Researcher: The target is a DUF960 family protein from Ruminococcus flavefaciens.

Target sequence: MVTKNNYISRGVDLSIPRELQLFIWRCMENLPELHDDVQIFELKQKGKLQRITHRTVEPDYRRNYDLSMEDPITQKIYVVEQKDFSTMLLASEA

Starting minibinder: SRKRFIEVLKHLIENGEIYPIPAALIRIAKEIFDVYLSGIKEDGDESEEEEEDDDEDYIVIDIDLDEFVELVLEAYAKQQ

Predicted starting complex, target first:
Amino acid sequence: MVTKNNYISRGVDLSIPRELQLFIWRCMENLPELHDDVQIFELKQKGKLQRITHRTVEPDYRRNYDLSMEDPITQKIYVVEQKDFSTMLLASEA
Amino acid sequence: SRKRFIEVLKHLIENGEIYPIPAALIRIAKEIFDVYLSGIKEDGDESEEEEEDDDEDYIVIDIDLDEFVELVLEAYAKQQ
């Protein structure tokens, strides 16, 4: 396996806690082999839980997670895959 | 759609607003979460569809995410 970097935007760096970033990256590692270049993560506060919805348009793929976290947040994130790397950015940055 | 994202990425790169994250760190995060989720998901898979649309995409994870990140960072540092 070749070591490489993925990337986060400044907006992600400033607004998304590291623990959520790592969970989102974990979800990227578990994608089926054939999938869209753009992955959508919707983060929503559900009481004391952090809700994360990971979905793609193609194929029809969706996973919902409720995680314990001290300060849940509401955000929408895209992860965009390129040939050799992926980049995480806020929907507001696209 | 892809064309728009490529232009956004170029803009972020040109303005120095993009930061690297090591693939090794991501892989360790995946390994730790997958071990924990595997114990939960396999139970959840056979716990019936539960309900129509709402429950079939539903996974509840009772893990403190802050503690998770500490485990990941410790494992990563040990490999460096």
């Amino acid at each position: 396996m070749v070591t490489k970097n993925n990337y986060i935007s400044r907006g992600v760096d400033l607004s998304i806690p590291r623990e959520l970033q790592l969970f989102i990256w974990r979800c990227m590692e578990n994608l089926p082999e054939l999938h869209d270049d753009v992955q959508i993560f919707e983060l929503k506060q559900k009481g004391k839980l952090q809700r994360i919805t990971h979905r793609t348009v193609e194929p029809d793929y969706r996973r919902n997670y409720d995680l314990s976290m001290e300060d849940p947040i509401t955000q929408k994130i895209y992860v965009v895959e390129q040939k050799d790397f992926s980049t995480m950015l806020l929907a507001s940055e696209a | 759609s892809r064309k728009r994202f490529i232009e956004v990425l170029k803009h972020l790169i040109e303005n120095g607003e993009i930061y690297p994250i090591p693939a090794a760190l991501i892989r360790i995060a995946k390994e730790i979460f997958d071990v924990y989720l595997s114990g939960i998901k396999e139970d959840g898979d056979e716990s019936e569809e539960e309900e129509e649309d709402d429950d079939e995409d539903y996974i509840v994870i009772d893990i403190d995410l802050d503690e998770f990140v500490e485990l990941v960072l410790e494992a990563y540092a040990k490999q460096q």

Modeller: All structures and binding outcomes here are predictions from modelled complexes, not measurements.

Researcher: What does the binder mutation P22H do?

Modeller: It ranks lower, so the parent sequence stays. The binder's loop residue Pro22 grazes target Lys4 and Asn5, while histidine makes no lasting contact. Binder Leu25 also loses target Leu22. Proline's rigidity may help position the following helix.

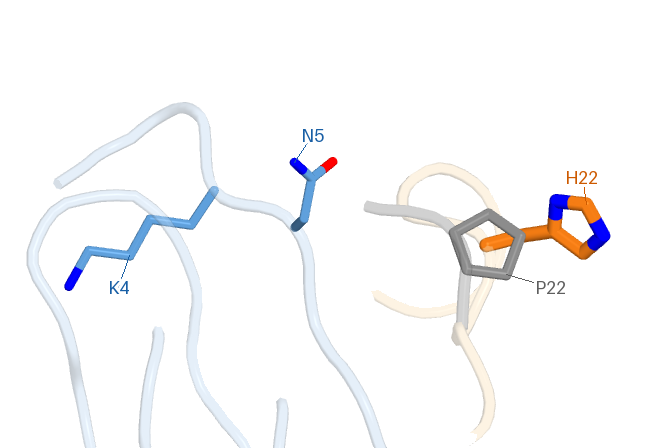
P22H near target Lys4 and Asn5, with the old side chain gray, the new one orange and target residues blue. These views use one predicted model apiece and draw its polar contacts as dashes; a bond that most other predictions lack is treated as absent in the text.

Researcher: And D34G, in the second helix?

Modeller: Predicted binding is much weaker. Asp34 forms a salt bridge with target Arg26 and a hydrogen bond to target Asn30. With glycine, the binder cannot be placed reliably. Losing the charge pair and loosening the helix could both contribute.

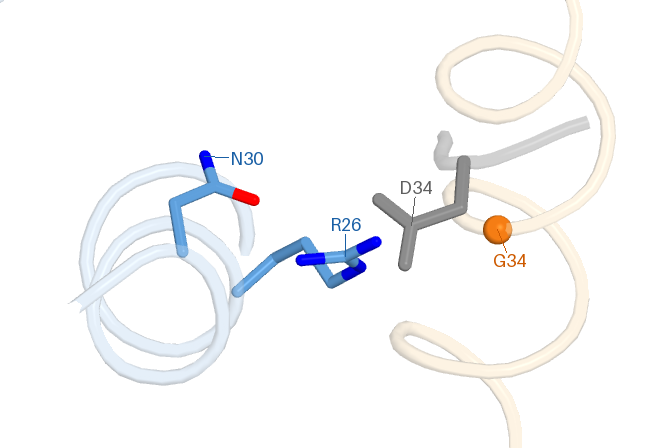
D34G with target Arg26 and Asn30.

Researcher: How does I18L fare in the first strand?

Modeller: It is predicted to be tolerated but is not kept. Ile18 rests against target Tyr7, and leucine also reaches target Ser9 and Thr87, with no evident benefit.

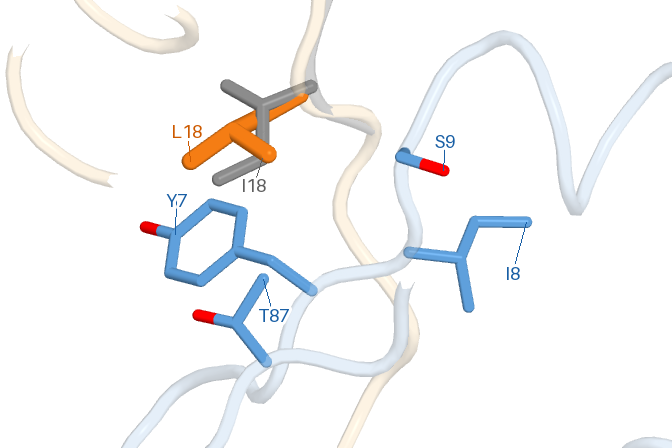
I18L with target Tyr7, Ile8, Ser9 and Thr87.

Researcher: What about D57I, in the long loop?

Modeller: It ranks about level, leaving the parent sequence unchanged. Both residues hydrogen-bond to target Asn64 through their backbone, which may explain why the side chain matters little.

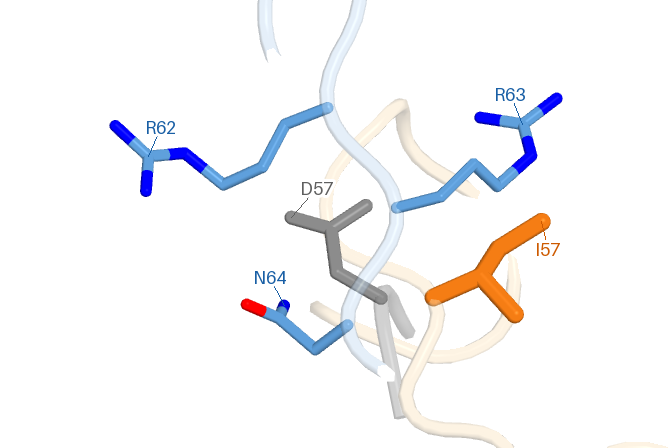
D57I with target Arg62, Arg63 and Asn64.

Researcher: And I6K+D57I+D64N together?

Modeller: This outperforms in silico and becomes the parent sequence. In the first helix, Lys6 brushes target Gln82, where Ile6 had no stable contact. Ile57 keeps its backbone bond, and loop residue Asn64, like the aspartate before it, only skims target Ser68. These contacts hardly explain the gain. Since D57I alone is neutral, the other mutations or the combination presumably matter.

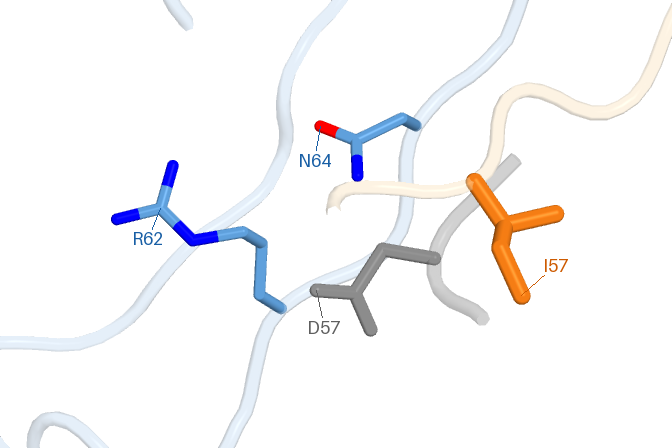
D57I with target Arg62 and Asn64.

Researcher: What happens with V8R+I21V+A23N?

Modeller: It ranks lower and is dropped. In the first helix, Arg8 keeps valine's contact with target Ala94 and hydrogen-bonds to the backbone of target Glu93. Val21, in a loop, retains its backbone bond to target Asn6 and touches more neighbours. Asn23, in the second helix, adds a hydrogen bond to that same Asn6. However, binder Leu9 trades target Val80 for Phe85, and binder Glu56 loses target Arg62. No single mutation can be blamed.

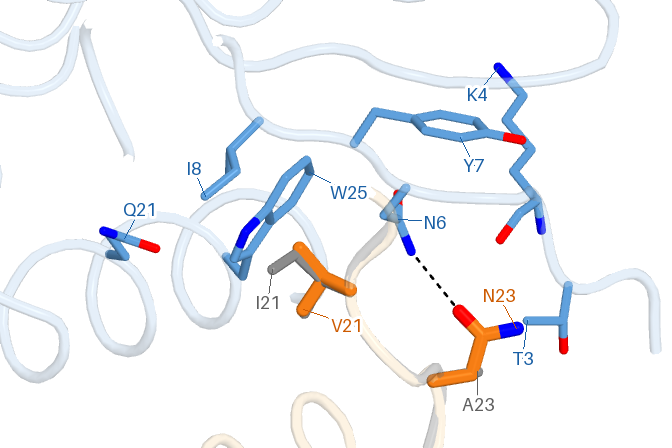
I21V+A23N with target Thr3, Lys4, Asn6, Tyr7, Ile8, Gln21 and Trp25.

Researcher: How about F33M+I61L+N64F?

Modeller: The set underperforms in silico. Met33 lies against target Phe23 and Arg26, as phenylalanine did. Leu61 keeps the second strand's pairing but swaps target Tyr65 for Phe23, and Phe64 settles on target Ser68. Meanwhile, binder Lys30 and Asp34 lose their hydrogen bonds to target Asn30, so the second helix may sit less well.

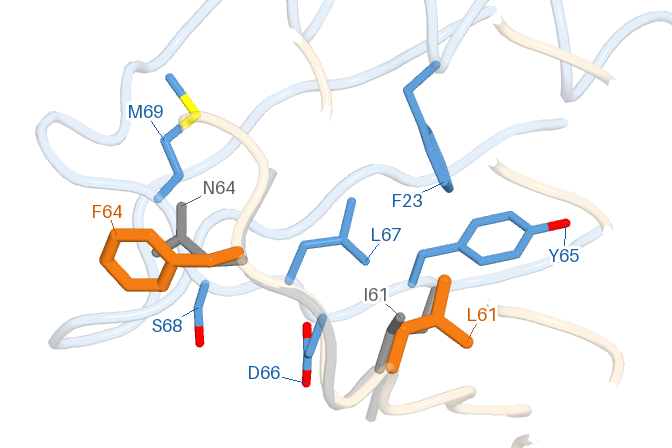
I61L+N64F with target Phe23, Tyr65, Asp66, Leu67, Ser68 and Met69.

Researcher: What does Y58F change?

Modeller: Predicted binding is essentially unchanged, and tyrosine stays. This loop residue's ring still meets target Arg51 and Asn64, though no longer Asp66. The hydroxyl appears dispensable.

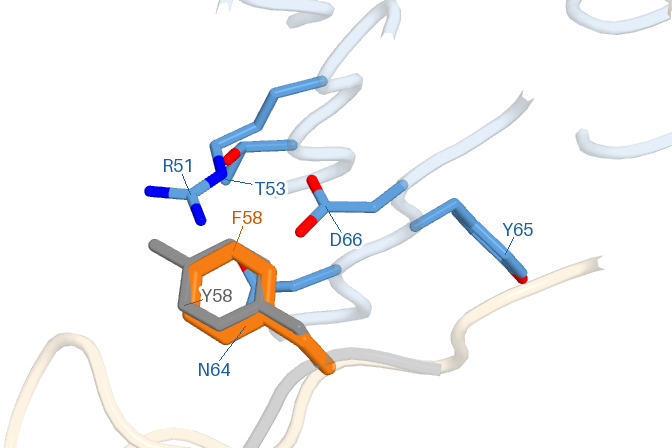
Y58F with target Arg51, Thr53, Asn64, Tyr65 and Asp66.

Researcher: And K30P?

Modeller: It is predicted to be severely damaging. Lys30 lies along target Glu29 and hydrogen-bonds to target Asn30, whereas the proline variant has no dependable binding arrangement. Proline lacks the backbone NH that a helix needs, so it probably distorts the second helix too.

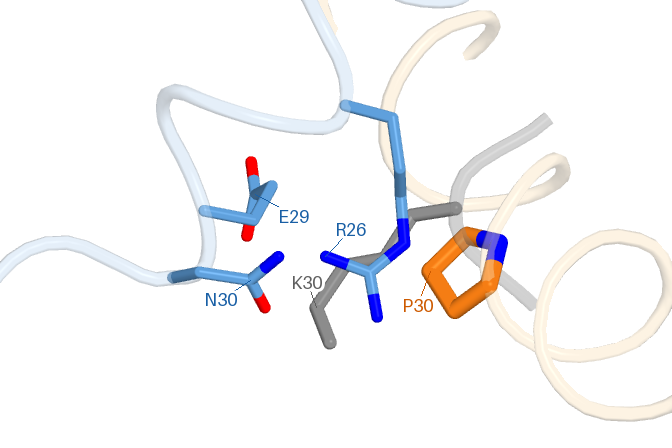
K30P with target Arg26, Glu29 and Asn30.

Researcher: What comes of I18V+I26V+K30G?

Modeller: It ranks lower. Val18 still touches target Tyr7. In the second helix, Val26 keeps target Trp25 but loses Asn6 and Glu29, while Gly30 gives up lysine's hydrogen bond and scarcely reaches the target. Thinner packing along this helix is a plausible cause, though the mutations are not separated.

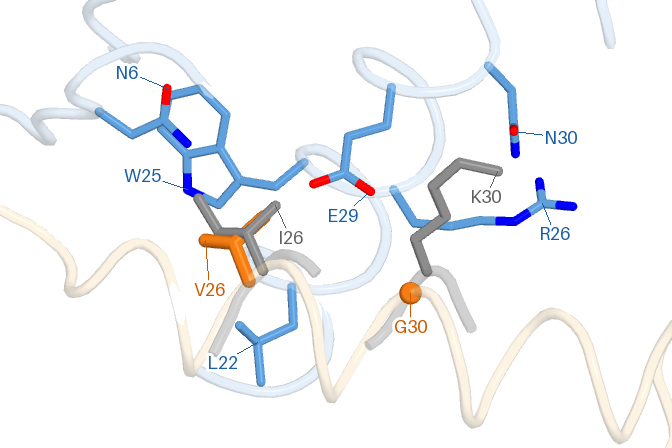
I26V+K30G with target Asn6, Leu22, Trp25, Arg26, Glu29 and Asn30.

Researcher: What about L9G, in the first helix?

Modeller: Predicted binding is far weaker. Leu9 covers target Val80, Gln82 and Thr87, whereas glycine loses Val80 and makes only glancing contacts. That likely leaves a gap against the target's strands and makes the helix more flexible.

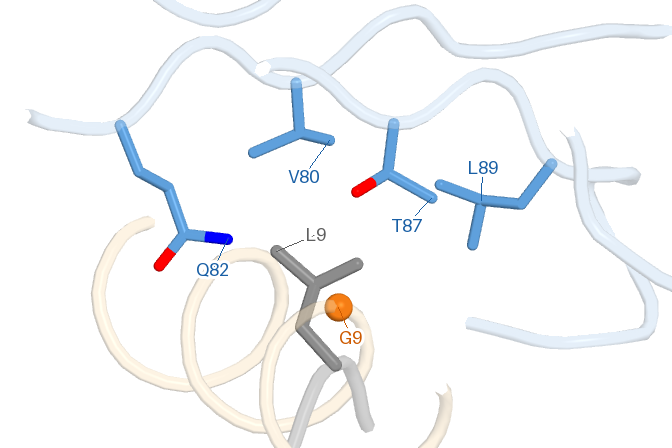
L9G with target Val80, Gln82, Thr87 and Leu89.

Researcher: How does K30Y compare?

Modeller: It underperforms heavily in silico. Tyrosine spreads over target Val2, Trp25, Arg26 and Glu29, hydrogen-bonding to Glu29 and the Trp25 backbone. Yet the bonds to target Asn30 vanish, and binder Ile26 loses target Glu29. The extra contact apparently cannot replace a flexible, positive side chain beside that glutamate.

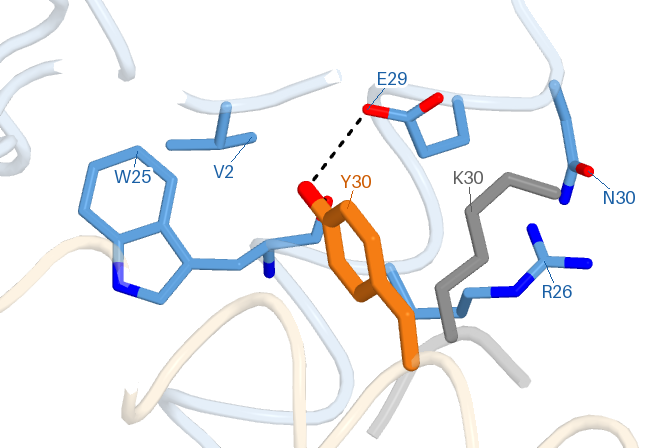
K30Y with target Val2, Trp25, Arg26, Glu29 and Asn30.

Researcher: And E17A+K30M+Y58E?

Modeller: This is predicted to be damaging. Loop residue Ala17 keeps the backbone bond to target Arg10 but loses glutamate's packing there. Met30 touches much the same surface as tyrosine, again without bonding to target Asn30. Glu58 gains a salt bridge with target Arg51 but brings negative charge close to target Asp66. Any of these could contribute.

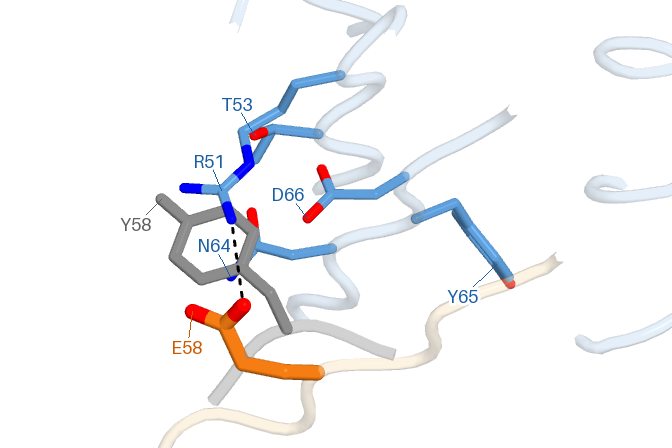
Y58E with target Arg51, Thr53, Asn64, Tyr65 and Asp66.

Researcher: What does I59W do in the second strand?

Modeller: The ranking hardly moves, so isoleucine stays. Tryptophan adds packing against target Tyr65 and preserves the backbone bonds to target Asn64 and Asp66. Strand pairing seems to be this position's main job.

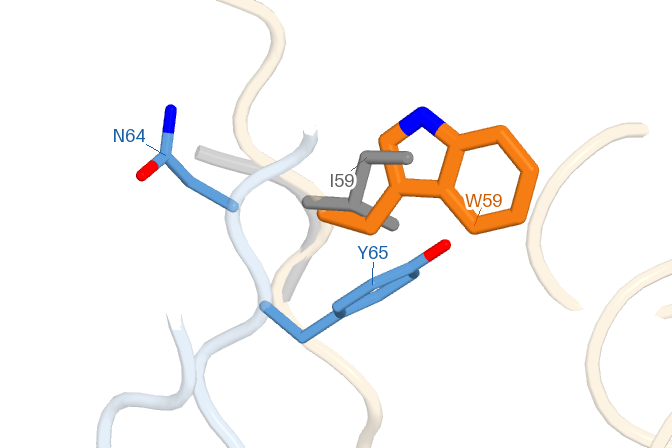
I59W with target Asn64 and Tyr65.

Researcher: How does L9I+E51D+F68W fare?

Modeller: It ranks higher and becomes the parent sequence. Ile9 keeps target Val80 and Thr87, exchanging Gln82 for the hydrophobic Phe85. In the long loop, Asp51 forms salt bridges with target Lys46 and Arg51, where glutamate made no persistent contact. In the third helix, Trp68 presses against target Leu22 and Phe23, which phenylalanine only grazed. All are plausible gains, but this step cannot divide the credit.

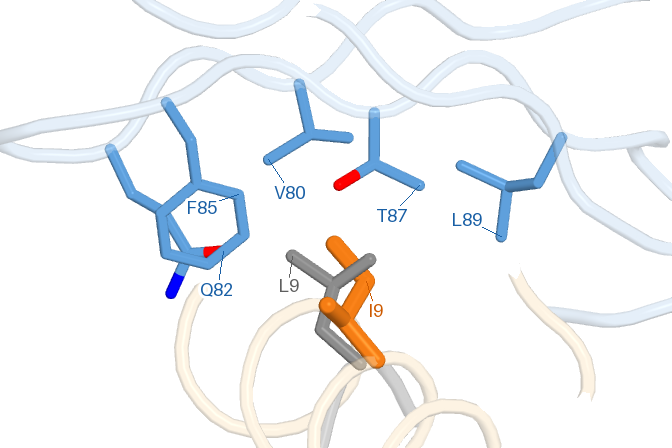
L9I with target Val80, Gln82, Phe85, Thr87 and Leu89.

Researcher: And D66K, in the third helix?

Modeller: Predicted binding is stronger, and the mutation is carried forward. Asp66 touches target Met69 and bonds to the backbone of target Glu70, but its charge sits near both Glu19 and Glu70 of the target. Lysine gives up those contacts and lies against Glu19. Relief of charge repulsion is the likely reason, although no salt bridge appears.

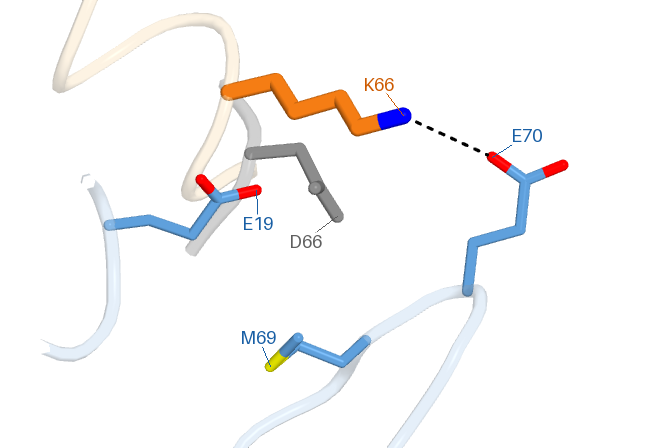
D66K with target Glu19, Met69 and Glu70.

Researcher: What happens with W68F?

Modeller: It ranks far lower, so tryptophan stays. Trp68 packs against target Leu22 and Phe23, while the smaller ring holds no steady contact. This isolates position 68 and suggests that, in this background, tryptophan's reach matters greatly.

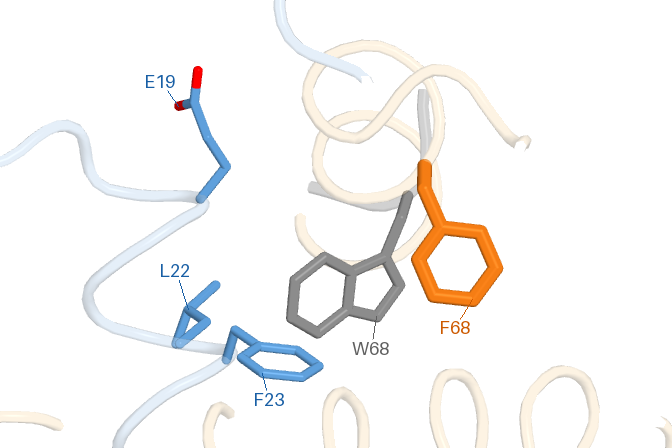
W68F with target Glu19, Leu22 and Phe23.

Researcher: Which design is best overall?

Modeller: The one carrying I6K+L9I+E51D+D57I+D64N+D66K+F68W. It ranks far higher than the start, and its interface is predicted with confidence.

Final sequence: SRKRFKEVIKHLIENGEIYPIPAALIRIAKEIFDVYLSGIKEDGDESEEEDEDDDEIYIVIDINLKEWVELVLEAYAKQQ

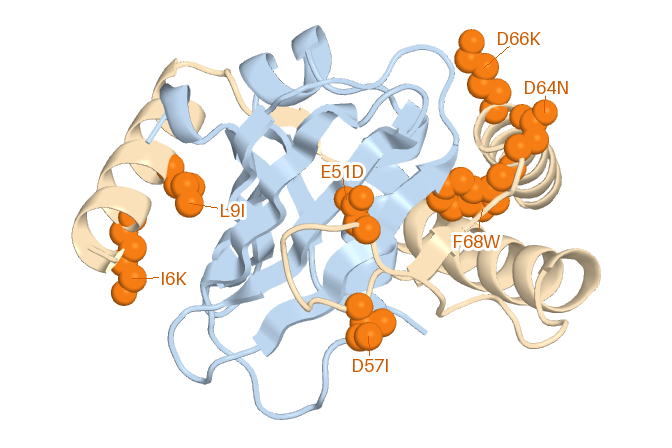
The final complex, with the target pale blue, the binder pale orange and side chains that differ from the start as orange spheres.

Researcher: What does this target want from a binder?

Modeller: The predictions favor hydrophobic cover on two patches. Binder position 9 suits leucine or isoleucine near target Val80 and Thr87, alongside binder Phe5. Position 68 suits tryptophan against target Leu22 and Phe23, a patch also covered by binder Leu25, Phe33 and Ile61.

They also favor complementary charges: binder Asp34 opposite target Arg26, Lys30 beside target Glu29 and Asn30, and Lys66 near target Glu19. Binder Asp51 pairs with target Lys46 and Arg51, though its benefit is not isolated. Backbone bonds from binder Glu17, Tyr19 and Ile21, and from Ile59 and Ile61, join the target's strands, and the single substitutions at binder positions 18, 57, 58 and 59 change little.

The predictions argue against glycine at binder positions 9 and 34, histidine for Pro22, proline or tyrosine at 30, negative charge at 66 and a smaller ring at 68. They give no reason to add contacts for their own sake, especially where existing polar interactions would be lost.